# Mutating a nanobody against archaeal ribonuclease P protein component 2

The starting design is a 124-residue nanobody that sits across the helices and a neighbouring strand of its target, archaeal ribonuclease P protein component 2. All structures and outcomes here come from modelling, so treat them as plausible predictions that no experiment has checked.

Target: MSIAPTLRPNKRYIAFKVNIEGPIKTQEAVKTILREATGFFGENTASRFGLWLTEFDEEKKQGILSCNRKYKGEAVAALTLIGSVGGSDASFQVLGVSGTIKALKRKFLKDGSNMSAL

Starting nanobody: QVQLQESGGGLVQAGGSLRLSCATSTHLSSIGAVAWFRQAPGKEREFVAVLNPRIDFIDYANSVKNRFTISRDNAKNTVYLQMNSLKPEDTAVYYCAAGTGLGYSAEAEDYANWGQGTQVTVSS

This is the structural model for those sequences.
């Protein structure tokens, strides 16, 4: 039994913004991310990323994606390679990455974004 | 904490079929991902399939794709795994597991709630 479990959390949190002309719903955002990661990296590889949309603000079009620390680079790449949401041209801009949601919000989402946990 | 109960395991000949059930103690709409894992003797738990009913997302391990189908019945709070064209290498204890949120993972450590498991044995 150890209480120094990880000096490094096994998760990373990626703050991102969606650039799209029309509205975007939370379900559209998460489905796009999951399907595109699978398409770029293959099903066996992408499933290991552990991708979870933990927060999404539909008004600001900003969110937080959780991933396995080991696959942070691949998760960032999956976001940046997305070119559309629901047939509309779109891009996902990575705003920053952190080991905690608190640090991520402080450093990269500071303008009073009111994102709820999902 | 959601409770999970698997059922439907048994002995079947190669080429046969079984349907596993994972009954949940809460509505599926309040659960994130529900995944099936399996563990053969002496091996680590292995991802089989996942469904996240909150986002209608489904995925499968390559080794079972096109033979297994994951599905749900919201009225019964149950997730199913239909296993067709079974092979001896599918022999394992099958577990269902639940994780929260909008997403999925093939990593067992991402799932906080687990059933007790059900044995599936495929004889040649």
């Amino acid at each position: 039994m150890s209480i120094a479990p990880t000096l490094r959390p096994n998760k990373r949190y990626i703050a991102f913004k969606v650039n799209i002309e029309g509205p975007i719903k939370t379900q559209e955002a998460v489905k796009t991310i999951l399907r595109e990661a699978t398409g770029f990296f293959g099903e066996n590889t992408a499933s290991r990323f552990g991708l979870w949309l933990t927060e999404f603000d539909e008004e600001k079009k900003q969110g937080i994606l959780s991933c396995n620390r080991k696959y942070k680079g691949e998760a960032v790449a999956a976001l940046t390679l997305i070119g559309s949401v629901g047939g509309s041209d779109a891009s996902f801009q990575v705003l920053g990455v952190s080991g905690t949601i608190k640090a991520l919000k402080r450093k990269f989402l500071k303008d009073g974004s009111n994102m709820s946990a999902l | 904490q959601v409770q999970l109960q698997e059922s439907g395991g048994g002995l079947v000949q190669a080429g046969g079929s079984l349907r596993l059930s994972c009954a949940t103690s809460t509505h599926l709409s309040s659960i994130g991902a529900v995944a099936w894992f399996r563990q053969a003797p002496g091996k680590e738990r292995e991802f089989v399939a996942v469904l996240n009913p909150r986002i209608d997302f489904i995925d499968y391990a390559n080794s079972v794709k096109n033979r297994f189908t994951i599905s749900r019945d919201n009225a019964k709070n149950t997730v199913y795994l239909q296993m067709n064209s079974l092979k001896p290498e599918d022999t394992a204890v099958y577990y269902c597991a639940a994780g929260t949120g909008l997403g999925y993972s093939a990593e067992a450590e991402d799932y906080a709630n687990w059933g007790q498991g059900t044995q599936v044995t495929v004889s040649s």

Numbering is sequential along each chain, with no antibody scheme. Mutations are always in the nanobody, and target residues are labelled as such.

In CDR3, Leu102 and Tyr104 form backbone hydrogen bonds with target Leu53 and Leu51, and Ala106 with target Ser47. Ser105 and CDR1's Ala33 rest against target Trp52, while CDR2's Ile55 and Phe57 cover target Val30 and Leu34. Salt bridges join Lys65 to target Glu43, Glu107 to target Arg48, and Asp110 to target Lys11. Asp59 also lies near target Glu43.

## Round 1: serine 105 to glycine

According to the model, serine 105 to glycine sharply decreases binding. The serine lies against target Trp52, and without it no reliable pose emerges. Glycine probably both removes that contact and loosens CDR3.

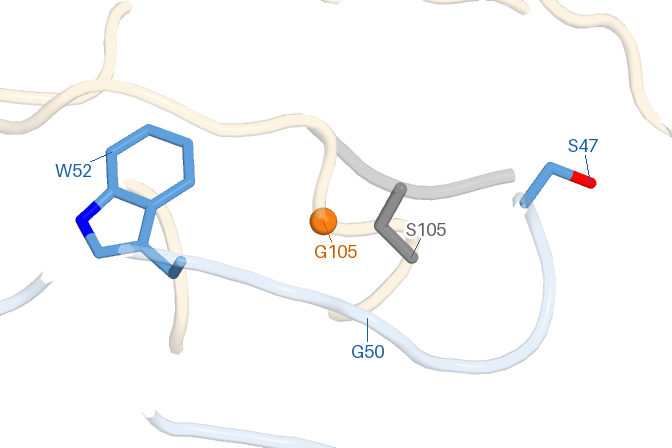
Serine 105 to glycine near target Ser47, Gly50 and Trp52, with the old side chain gray, the new residue orange and the target blue. Only one of the repeated predictions is pictured each time, with dashes for its possible hydrogen bonds; only those that persist from model to model count as bonds in the text.

## Round 2: glycine 99 to valine, alanine 106 to serine

Scoring glycine 99 to valine with alanine 106 to serine suggests better binding. Val99 packs against target Trp52, which glycine only grazes. Ser106 keeps the backbone bond to target Ser47 and adds hydrogen bonds to its side chain and backbone. Asp56 also gains a salt bridge to target Lys31. Either mutation could be responsible, and both enter the working design.

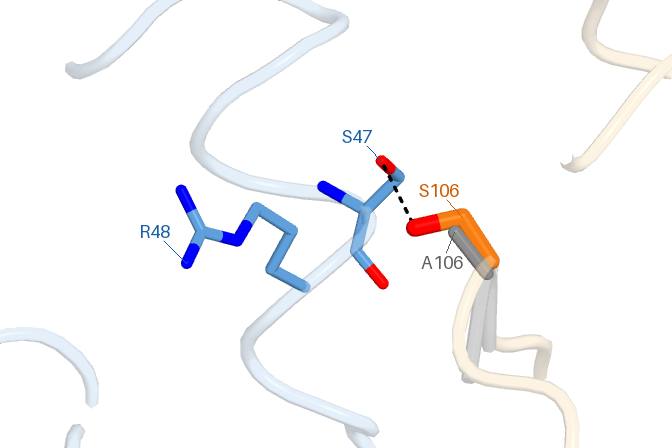
Alanine 106 to serine, with target Ser47 and Arg48.

## Round 3: isoleucine 55 to arginine, glutamate 109 to glutamine

Given isoleucine 55 to arginine and glutamate 109 to glutamine, the variant is expected to fall far short of the working design. It has no dependable pose. Ile55 lies on target Val30 and Lys31, a greasy and positive spot that may suit arginine badly. Glu109 has no steady contact, but its mutation could still contribute.

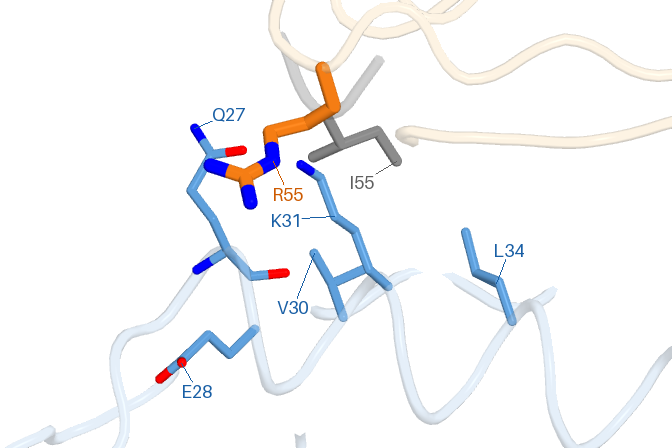
Isoleucine 55 to arginine, overlaid on the earlier pose, with target Val30, Lys31 and Leu34.

## Round 4: alanine 33 to proline, aspartate 56 to phenylalanine

The variant with alanine 33 to proline and aspartate 56 to phenylalanine performs far worse in the prediction. The model cannot place it confidently. Proline may distort the backbone beside target Trp52, and phenylalanine cannot form the salt bridge to target Lys31.

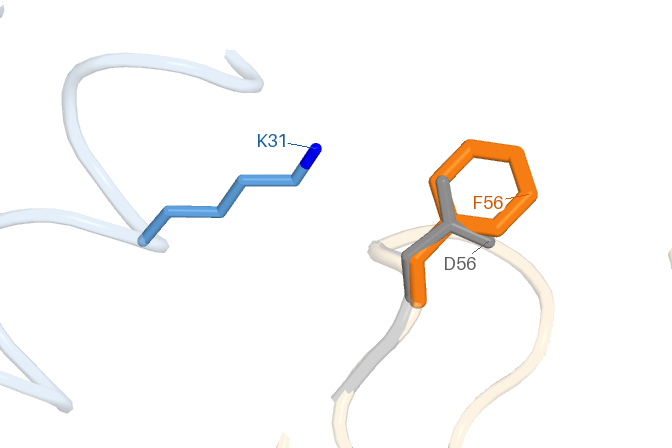
Aspartate 56 to phenylalanine, overlaid on the earlier pose, with target Lys31.

## Round 5: glycine 103 to asparagine, glutamate 109 to aspartate

With glycine 103 to asparagine and glutamate 109 to aspartate, predicted affinity is much lower. No convincing pose is found. Gly103 skims target Leu34, Leu51 and Trp52, so a side chain may not fit, though the two mutations cannot be separated here.

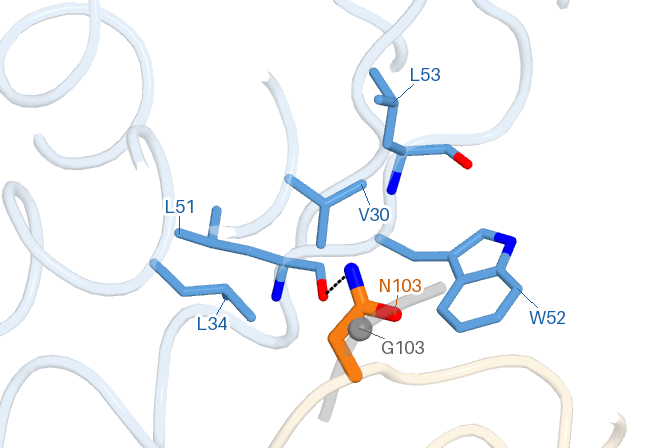
Glycine 103 to asparagine, with target Leu34, Leu51 and Trp52.

## Round 6: tyrosine 111 to threonine

In the model, tyrosine 111 to threonine greatly decreases binding. The pose becomes uncertain even though Tyr111 has no steady target contact. The contacts don't explain this; perhaps the ring supports CDR3's shape.

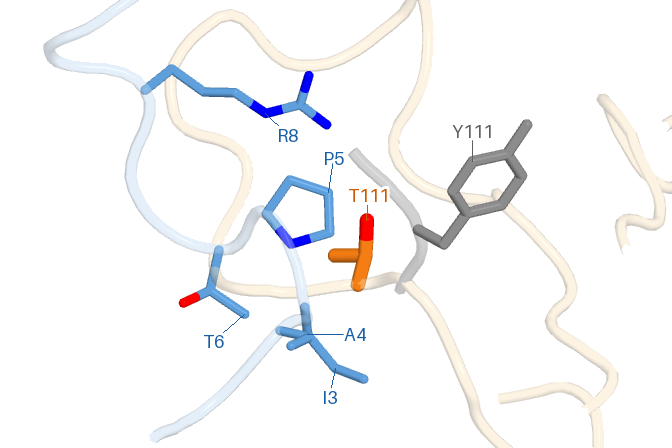
Tyrosine 111 to threonine, overlaid on the earlier pose, with target Ile3, Pro5 and Arg8.

## Round 7: leucine 102 to isoleucine

Scoring leucine 102 to isoleucine suggests much poorer binding. The backbone bond to target Leu53 survives, but the side chain trades target Leu118 for Val30, and Asp56 loses its salt bridge. Isoleucine branches closer to the backbone, so shape seems to matter beyond hydrophobicity.

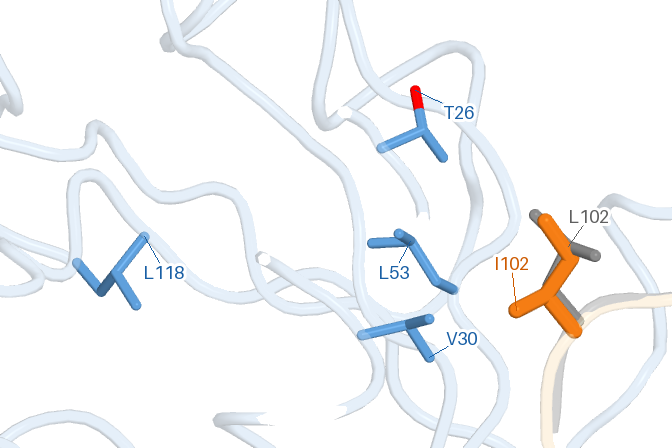
Leucine 102 to isoleucine, with target Val30, Leu53 and Leu118.

## Round 8: aspartate 59 to phenylalanine

Given aspartate 59 to phenylalanine, the variant is expected to surpass the working design. A negative charge beside target Glu43 gives way to a ring lying on target Glu43, Asn44 and Ser47. Leu102 also reaches target Val30, while Tyr104 loses its backbone bond to target Leu51. Less repulsion and more packing probably outweigh that loss. Phe59 is carried forward.

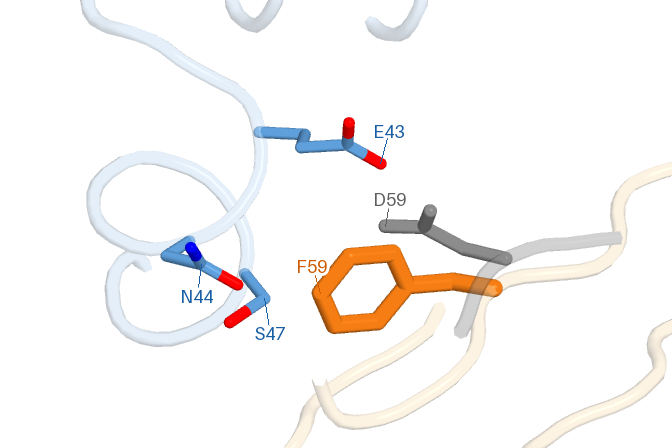
Aspartate 59 to phenylalanine, with target Glu43, Asn44 and Ser47.

## Round 9: glycine 103 to histidine, alanine 108 to methionine

The variant with glycine 103 to histidine and alanine 108 to methionine is predicted to perform far worse. His103 touches target Val30, Leu34, Trp52 and Leu53 and adds hydrogen bonds, while position 108 stays out of steady contact. However, the pose shifts: Ala33 leaves target Trp52, Phe59 leaves target Ser47, and Asp56 loses its salt bridge. The new contacts seem to cost the original fit.

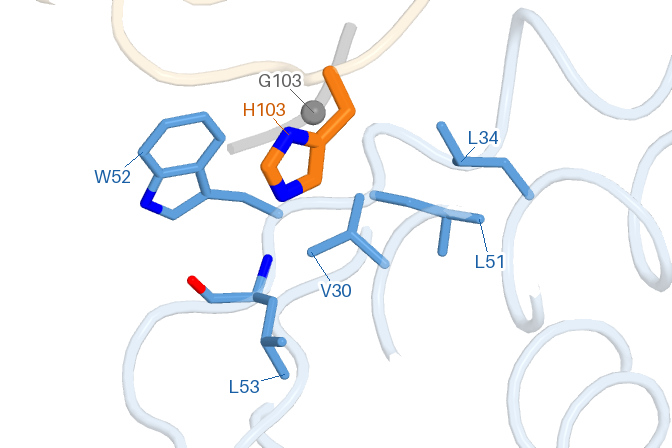
Glycine 103 to histidine, with target Val30, Leu34, Trp52 and Leu53.

## Round 10: leucine 102 to serine

With leucine 102 to serine, computed affinity is lower. Serine keeps the contact with target Val30 and the backbone bond to target Leu53, but replaces packing on target Leu118 with another backbone bond. Isoleucine also loses that packing, which suggests it matters.

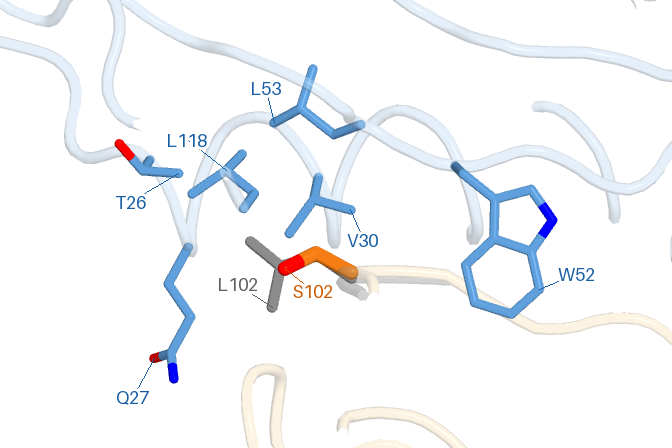
Leucine 102 to serine, with target Val30, Leu53 and Leu118.

## Round 11: valine 99 to alanine

According to the model, valine 99 to alanine increases binding. Both residues rest on target Trp52, so the contacts give no clear reason. A methyl group may simply fit more comfortably. Ala99 joins the working design.

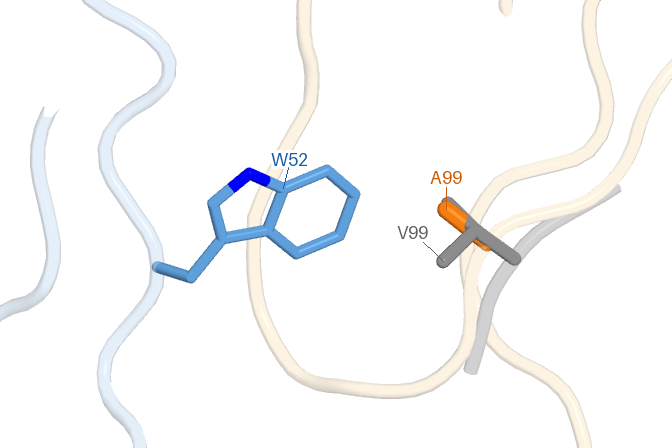
Valine 99 to alanine, with target Trp52.

## Round 12: valine 34 to isoleucine

Scoring valine 34 to isoleucine suggests essentially unchanged binding. Neither residue at this CDR1 position steadily touches the target, and the extra carbon appears tolerated. The working design keeps valine.

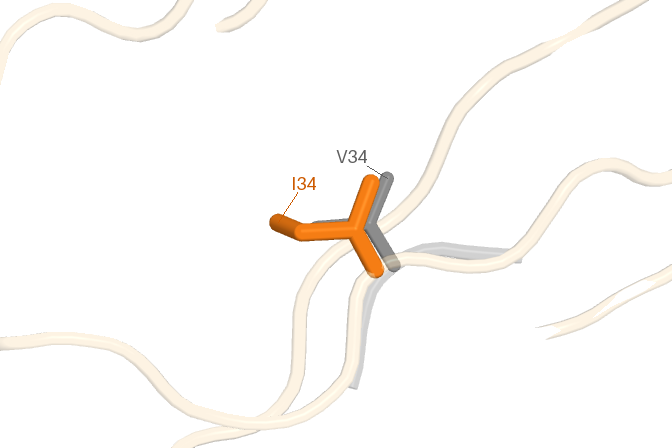
Valine 34 to isoleucine, with no target residue close enough to draw.

## Round 13: phenylalanine 59 to tryptophan

Given phenylalanine 59 to tryptophan, the variant is expected to fall short of the working design. Phe59 now lies on target Glu43 and Ser47, whereas tryptophan keeps only the Glu43 contact. The larger ring probably fits this helical surface less well.

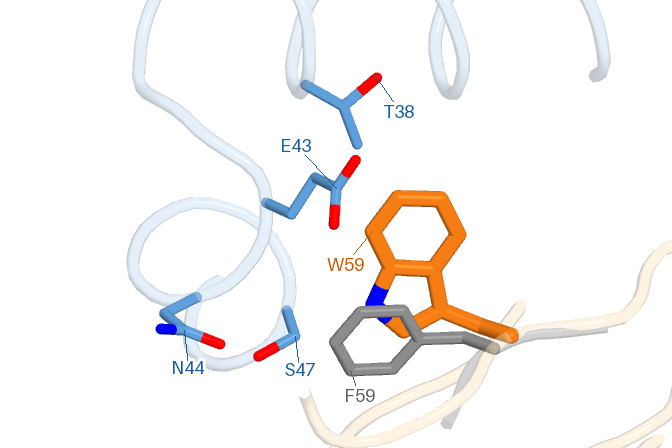
Phenylalanine 59 to tryptophan, with target Glu43, Asn44 and Ser47.

## Round 14: isoleucine 55 to leucine, glycine 101 to arginine

The variant with isoleucine 55 to leucine and glycine 101 to arginine performs far worse in the model. Leu55 covers target Lys31 as well as Val30, Arg101 packs on target Trp52, and Tyr104 gains hydrogen bonds. But Arg54 loses its hydrogen bonds to target Gln27 and Leu118, and Asp56 its salt bridge. Those CDR2 losses may dominate, whichever mutation causes them.

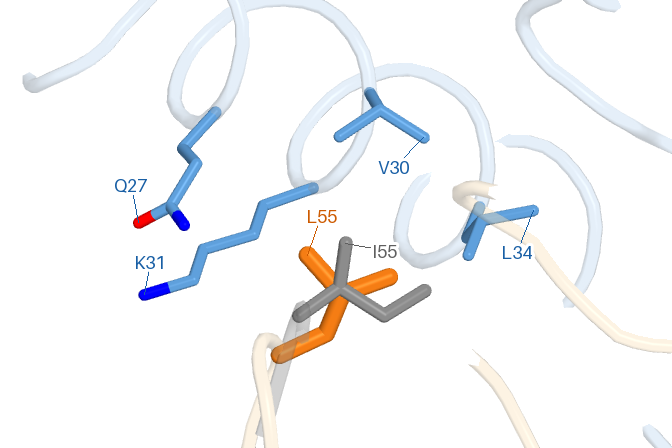
Isoleucine 55 to leucine, with target Gln27, Val30 and Lys31.

## Round 15: serine 106 to valine

With serine 106 to valine, predicted affinity is about the same. Valine packs on target Ser47 without any of serine's hydrogen bonds. Phe57 gains contact with target Leu34, while Glu107 slips off target Arg48. Those hydrogen bonds therefore look replaceable, but the working design keeps serine.

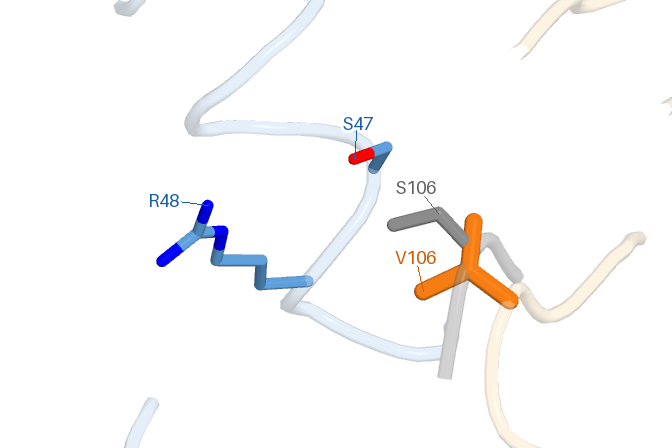
Serine 106 to valine, with target Ser47 and Arg48.

## Round 16: glycine 103 to arginine

The model has glycine 103 to arginine sharply decreasing binding. No reliable pose remains, and this time there is no second mutation. Together with asparagine and histidine, this suggests that target Leu34, Leu51 and Trp52 leave little room here.

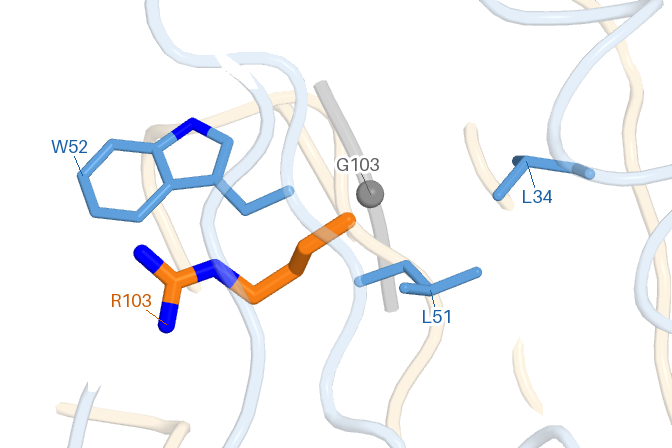
Glycine 103 to arginine, with target Leu34, Leu51 and Trp52.

## Round 17: phenylalanine 59 to aspartate, threonine 100 to serine

Scoring phenylalanine 59 to aspartate with threonine 100 to serine suggests much poorer binding. Asp59 brings back the like charge beside target Glu43 and loses the packing on target Ser47. Position 100 only brushes target Trp52 either way. Phe57 regains target Leu34 and Tyr104 its bond to target Leu51, apparently without compensating. Round 8 points to the aspartate, though the serine may contribute.

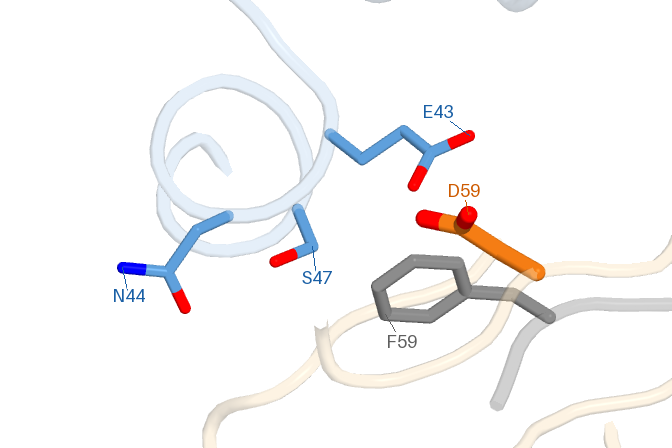
Phenylalanine 59 to aspartate, with target Glu43, Asn44 and Ser47.

## The final design and what the target wants

The best design comes from round 11 and carries aspartate 59 to phenylalanine, glycine 99 to alanine and alanine 106 to serine. It is predicted to bind far better than the start, with a confidently modelled interface.

Final nanobody: QVQLQESGGGLVQAGGSLRLSCATSTHLSSIGAVAWFRQAPGKEREFVAVLNPRIDFIFYANSVKNRFTISRDNAKNTVYLQMNSLKPEDTAVYYCAAATGLGYSSEAEDYANWGQGTQVTVSS

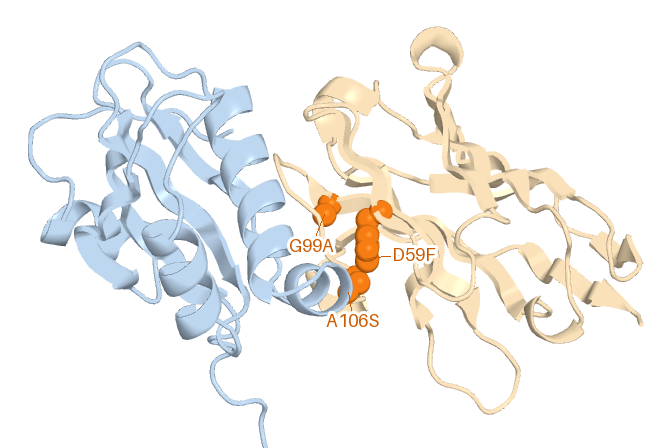
The final complex, with the target pale blue, the nanobody pale orange and side chains that differ from the start as orange spheres.

The predictions favor a close-fitting CDR3 with small residues around target Trp52: alanine at 99, glycine at 103 and serine at 105, alongside CDR1's Ala33. They favor leucine at 102, bonding to target Leu53 through its backbone and packing on target Leu118. Tyr104 covers target Leu34 and Ser47, and either serine or valine suits position 106.

In CDR2, they favor phenylalanine at 59, over both aspartate and tryptophan. The best design also keeps hydrophobic Ile55 on target Val30, Arg54's hydrogen bonds, and salt bridges from Asp56, Lys65 and Asp110 to target Lys31, Glu43 and Lys11, although none of these is tested alone.

The predictions argue against a negative charge beside target Glu43, bulk at 103, and replacing Leu102, Ser105 or even Tyr111, which has no steady target contact. They also disfavor variants that gain local contacts while dislodging CDR2.